# Fitting a minibinder to a Streptomyces anti-sigma factor

A surface that mixes charged and greasy side chains poses a chemical dilemma. Covering the greasy ones is favorable, but covering a charge strips away its water, a cost that a new polar partner must repay. The largely helical site on this target, an anti-sigma regulatory factor (Ser/Thr protein kinase) from Streptomyces, presented such a mixture.

Target sequence: MPFGGTAGRPALRARSRPPLRRTDFALPARAESVAKARRLVRGLLAGWGADEETCDTAALVVSELFTNTVVHTGSGSVVCELREETGSTAREGTPLRLEVCGRRPGPPTCPAPRTRLPQEEHGRGLLLVEAVSEAWGIRDVRGCGWSVWARLPAAAAER

Starting 79-residue minibinder: SASRAYRAYSMSLPELMGALIRIYRGRMRRLRRSGASEEEKRRLKEEFVRAHPEVLRQYYGETDEEAIYRFVDSLMEGA

All structures and binding changes described here were computed, and none was measured at the bench. A script chose the edits, and each mutant was compared with the baseline, the best design up to that point.

In the starting model, the binder's first helix laid Y6 and Y9 against target T67 and its surroundings. From the second helix, binder L16 and L20 met target L60, while binder R22 and R30 formed salt bridges with target D56 and E53, respectively.

## Y6G and Y9V

Here Y6G and Y9V lowered predicted binding. Binder Y6 had rested on target T67, H122 and G125, and Y9 on a patch including target A31, V34, V70 and V71. The mutant could not be placed reliably on the target. Removing both rings may have sacrificed too much contact surface, though neither edit was tested alone.

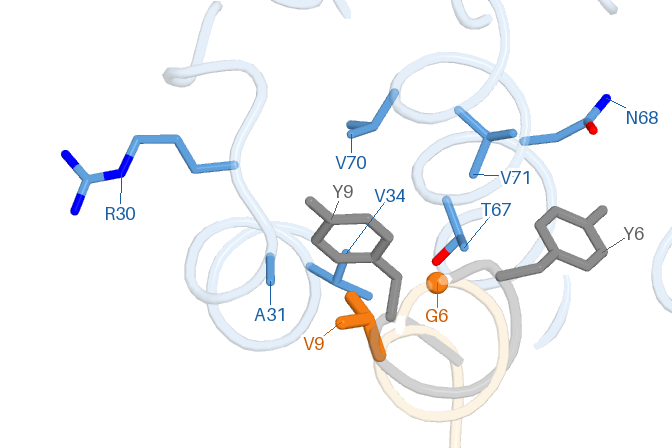
Y6G and Y9V are shown near target V34, T67 and V71, with old side chains gray, new ones orange and target residues blue. In every panel, a dashed line is a polar contact in that particular model; the text follows the consensus of the predictions, so the two can differ.

## S3E

Had S3E been adopted, the target would have been held more weakly, according to the prediction. Binder S3, in the first helix, had only grazed target H122, and the mutant's position was uncertain. Nearby target E120 and E121 might have repelled the added carboxylate, but no modelled contact established this.

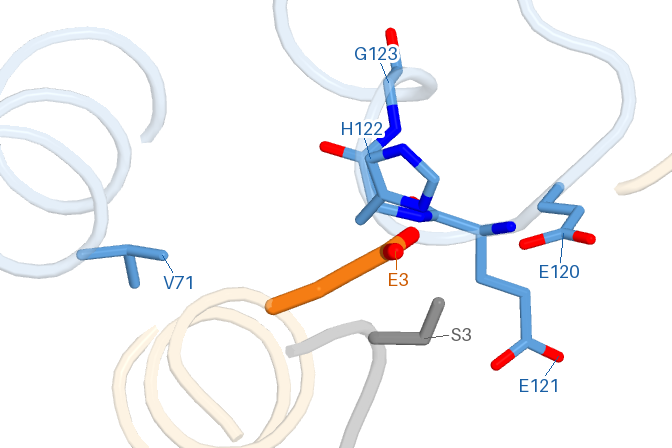
S3E is laid onto the earlier design's pose, near target E120, E121 and H122.

## L16R

With L16R, the modelled complex seemed about as tightly bound as the baseline. Leucine had leaned on target L60, whereas arginine formed a salt bridge with target E64 and lay against target L128. Binder L20 also reached target L128, but binder Y9 lost target V71. Arginine's hydrocarbon stem and charged tip can suit a mixed surface, yet gains and losses apparently cancelled, and the edit was not kept.

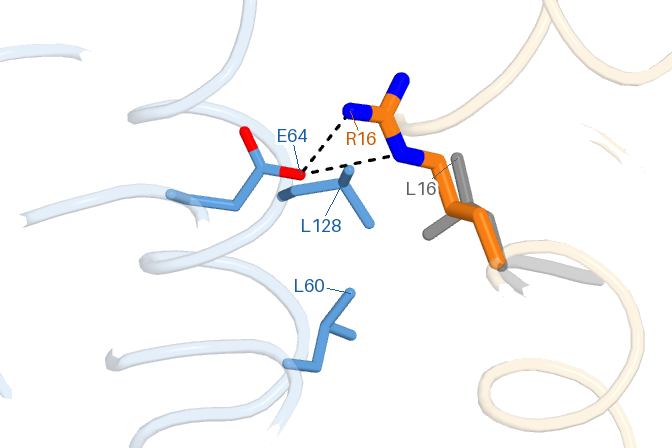
L16R is shown with target L60, E64 and L128.

## Y6H and Y24M

The Y6H and Y24M edits hurt predicted binding, and no dependable arrangement emerged. Histidine offered a smaller, more polar ring where binder Y6 had covered target T67, while binder Y24, in the second helix, had scarcely reached target A131. Both mutants lacking Y6 had fared worse, hinting that it supported the starting pose, but each carried a second edit.

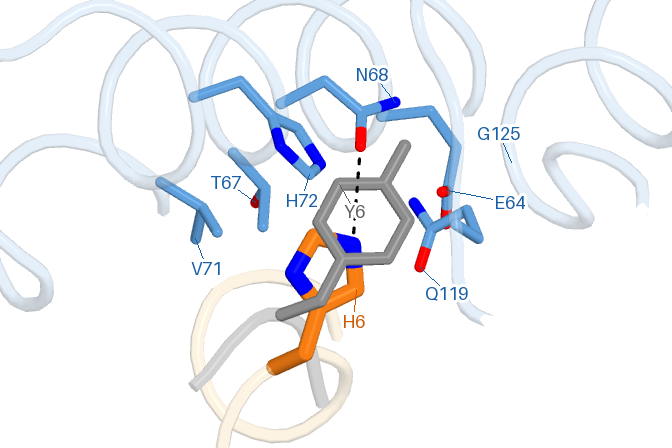
Y6H is shown near target T67, V71 and G125.

## A2E

The A2E mutant, modelled with the target, was seemingly a weaker binder. Binder A2 had merely brushed target H122, and the mutant had no well-defined placement. This echoed S3E, suggesting that negative charge was unwelcome at the start of the first helix, although the contacts did not reveal why.

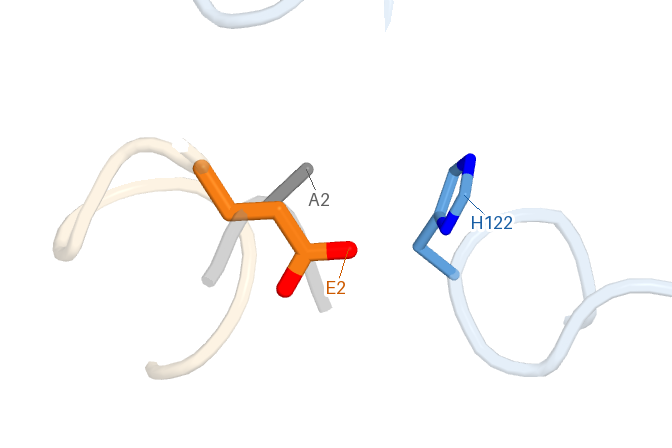
A2E is shown beside target H122.

## S10G

Here S10G raised predicted binding and became the baseline. Binder S10, in the loop after the first helix, had made only glancing contact with target E64 and T67. With glycine the binder shifted, and the backbone at this position hydrogen-bonded to target R38.

Binder A19 gained contact with target L60 as binder L16 lost it. Binder Y9 gave up target V70 and its backbone hydrogen bond to target T67. Glycine can adopt backbone angles that other residues find costly, which may have let the loop settle against the arginine.

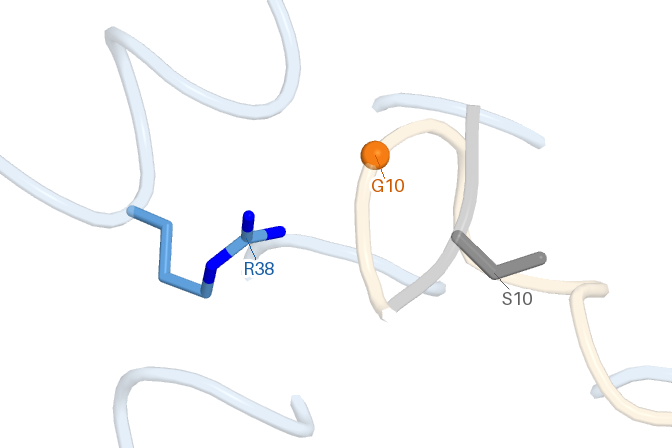
S10G is shown with target R38, with the old binder laid onto the new pose.

## A8L and R30Q

Had A8L and R30Q been adopted, the predicted hold on the target would have been far weaker. Binder A8 had barely reached target V34, E64 and T67, while binder R30 had paired with target E53. Neutral glutamine could not reproduce that salt bridge, and leucine added greasy bulk near an acid. Either could have mattered, and there was no trustworthy pose to distinguish them.

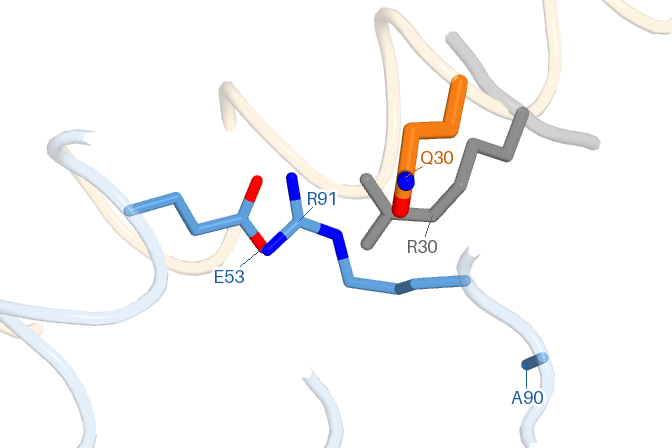
R30Q is shown near target E53, A90 and R91.

## Y24F and E47F

With Y24F and E47F, the modelled complex seemed much more loosely bound, and its geometry was uncertain. Binder Y24 and E47, the latter in the third helix, had both just skimmed target A131. The edits removed a hydroxyl and exchanged a charge for an aromatic ring, but such marginal contacts did not explain the large loss.

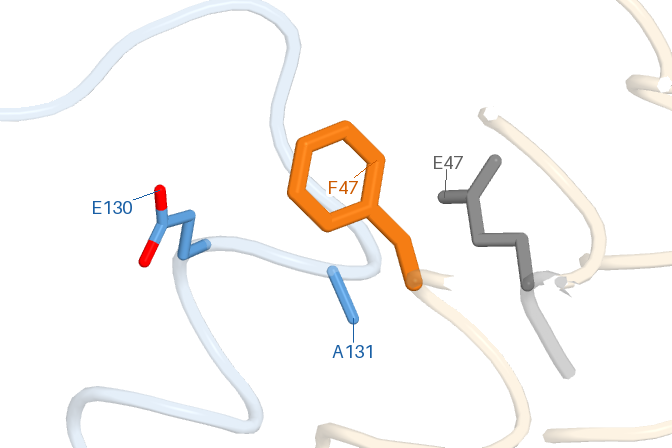
E47F is shown near target E130 and A131.

## A51Q

The A51Q edit badly hurt predicted binding. Binder A51, in the third helix, had sat within bare reach of target L127 and A131. A longer, polar side chain may have been hard to accommodate beside these nonpolar residues, though the mutant yielded no reliable pose in which to check.

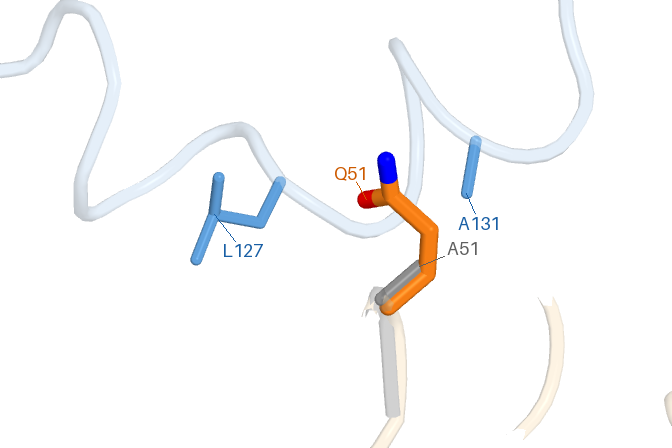
A51Q is shown near target L127 and A131.

## A8R and Y9L

The A8R and Y9L mutant was seemingly a much stronger binder in the prediction, and both edits entered the baseline. Where alanine had hardly touched, binder R8 formed a salt bridge with target E64, lay against target T67 and hydrogen-bonded to it through the backbone. Binder Y9 had rested on target A31 and V34, whereas L9 nestled against target S63 and E64 and made a backbone hydrogen bond to target R38.

The end of the first helix thus seemed better matched to the target's polar groups. Because the edits arrived together, neither could take the credit alone.

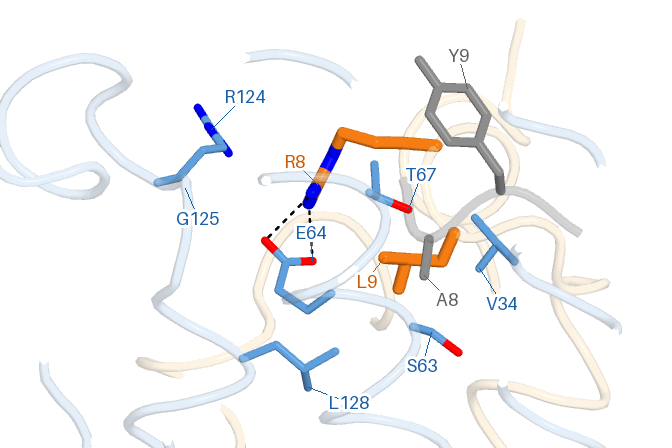
A8R and Y9L are shown with target V34, S63, E64 and T67.

## R22Y and E54Y

Here R22Y and E54Y sharply lowered predicted binding, leaving the binder's placement unresolved. Binder R22 had paired with target D56 despite the like charge of nearby target R42, and tyrosine could not supply that salt bridge. This was a plausible cause, although binder E54, in the fourth helix, had lightly touched target R124 and also lost its charge.

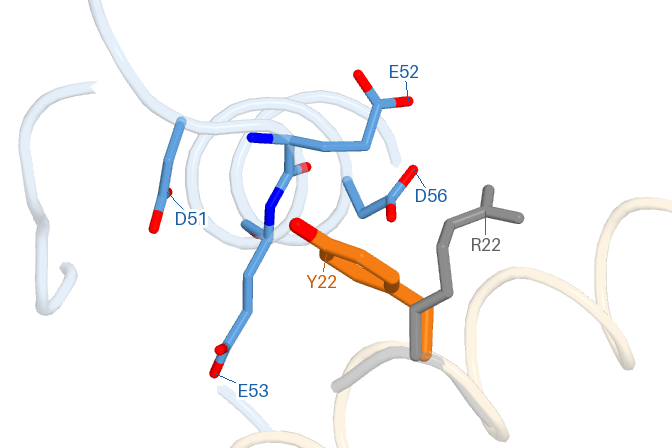
R22Y is laid onto the earlier design's pose, near target E52, E53 and D56.

## L9F and Y24D

Had L9F and Y24D been adopted, the target would have been held far more weakly in the model, which gave no credible pose. Phenylalanine may have fitted poorly where binder L9 now lay against target S63 and E64, even though tyrosine had been accommodated in the earlier arrangement. Alternatively, replacing binder Y24 with a small acid near target A131 may have been responsible.

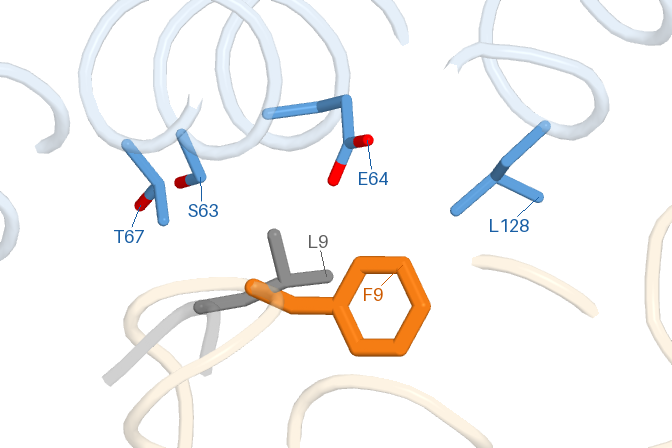
L9F is shown near target S63, E64 and T67.

## G26A

With G26A, the modelled complex seemed more loosely bound. Binder G26, in the second helix, had only grazed target E53, and alanine pressed against it. Elsewhere, binder R8 lost its salt bridge with target E64, and binder A19 lost contact with target D56. The added methyl group may have nudged the binder out of position, showing how one new contact can come at the expense of others.

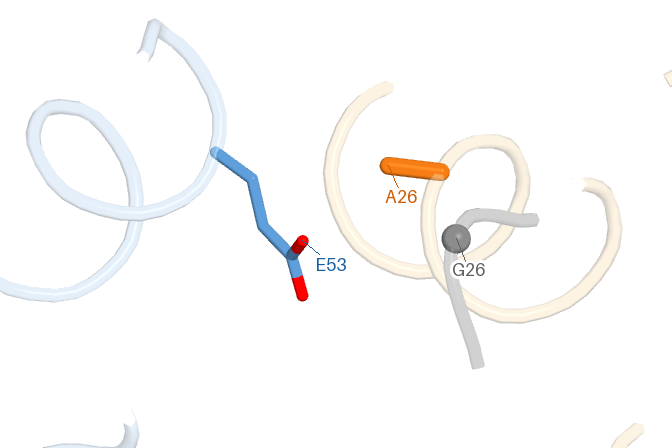
G26A is shown beside target E53.

## E15R

The E15R edit greatly hurt predicted binding. Binder E15, in the second helix, had formed a salt bridge with target R38. The mutant could not be positioned with confidence, but the likely explanation was simple: reversing the charge turned an attraction into a repulsion.

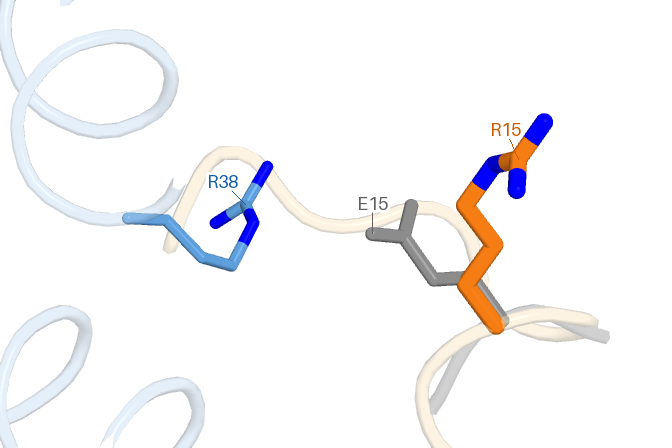
E15R is laid onto the earlier design's pose, beside target R38.

## G10Y and R22Y

The G10Y and R22Y mutant was seemingly a far weaker binder in the prediction, with no settled pose. Tyrosine restricted the loop where binder G10 had hydrogen-bonded to target R38, and binder position 22 again lost the charge that paired with target D56. Both edits plausibly disturbed polar contacts, but their effects could not be separated.

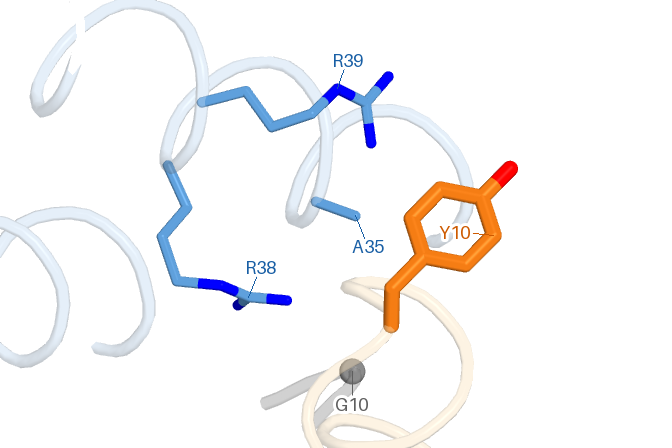
G10Y is laid onto the earlier design's pose, near target A35, R38 and R39.

## R30F

Here R30F steeply lowered predicted binding, and the binder's location became uncertain. Binder R30 had formed a salt bridge with target E53 while lying against the like-charged target R91. Phenylalanine removed both the attraction and the repulsion. Consistent with the earlier mutant containing R30Q, this single edit suggested that the salt bridge was worth the awkward neighbor.

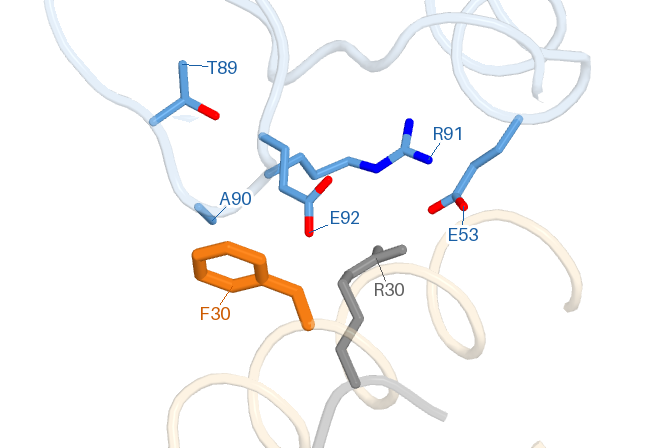
R30F is shown near target E53, A90 and R91.

## A5Y

With A5Y adopted, the target was predicted to be held more tightly, and this mutant became the baseline. Binder A5, in the first helix, had made no consistent contact. Tyrosine reached target L127 and L128 and hydrogen-bonded to target E64, while binder L16 also gained contact with target L128. A nonpolar ring tipped with a hydroxyl seemed well suited to a spot where leucines bordered an acid.

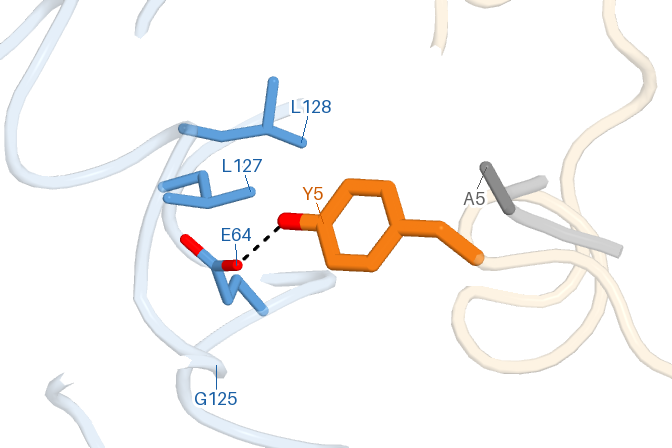
A5Y is shown with target E64, L127 and L128.

## E47H and F71R

With E47H and F71R, the modelled complex seemed more tightly bound, and both edits were kept. Binder E47 had no lasting contact in this baseline, whereas H47 rested on target A131. Binder position 71, in the fifth helix, made no sustained target contact with either side chain. Histidine offered the more visible explanation, but an indirect effect of F71R could not be excluded. The ring alone was a doubtful explanation, since the mutant containing E47F had fared badly on an earlier baseline.

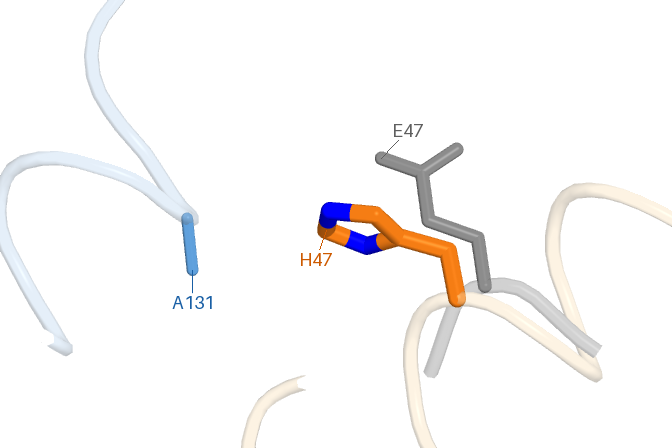
E47H is shown beside target A131.

## What the target wanted from a binder

The best design carried A5Y, A8R, Y9L, S10G, E47H and F71R. It was predicted to bind far better than the start, with a confidently modelled interface.

Final sequence: SASRYYRRLGMSLPELMGALIRIYRGRMRRLRRSGASEEEKRRLKEHFVRAHPEVLRQYYGETDEEAIYRRVDSLMEGA

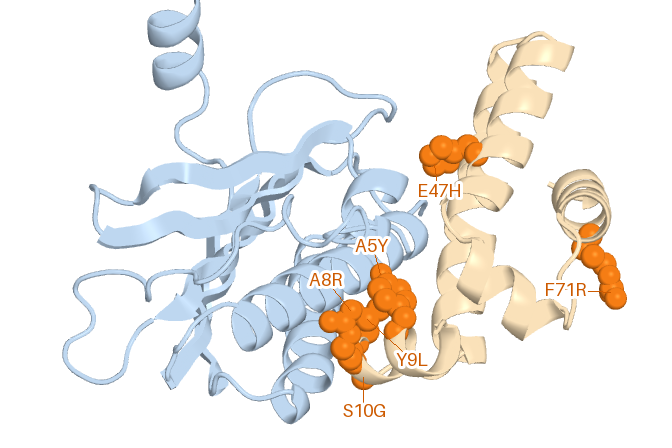
The whole final complex is shown with the target pale blue, the binder pale orange and side chains that differ from the start as orange spheres.

The predictions favored complementary charges along the binder's second helix: an acid at 15 for target R38, and arginines at 22 and 30 for target D56 and E53. Between them, nonpolar binder A19, L20 and I23 covered target L60, T57 and V132. Binder R27 hydrogen-bonded to the backbone of target A131, with binder H47 resting on the same residue. These contacts came from the model and, H47 aside, were never directly edited.

Around the first helix and loop, the predictions favored tyrosine at binder position 5 for target E64 and L128, arginine and leucine together at 8 and 9, and flexible glycine at 10. Backbone hydrogen bonds tied binder R8 to target T67, and binder L9 and G10 to target R38. The salt bridge from binder R8 was absent from the final model, so its importance remained uncertain.

The predictions argued against reversing the charge at binder position 15, removing it at 30 and probably at 22, enlarging the small residues at 26 and 51, and, in the starting pose, placing glutamate at 2 or 3.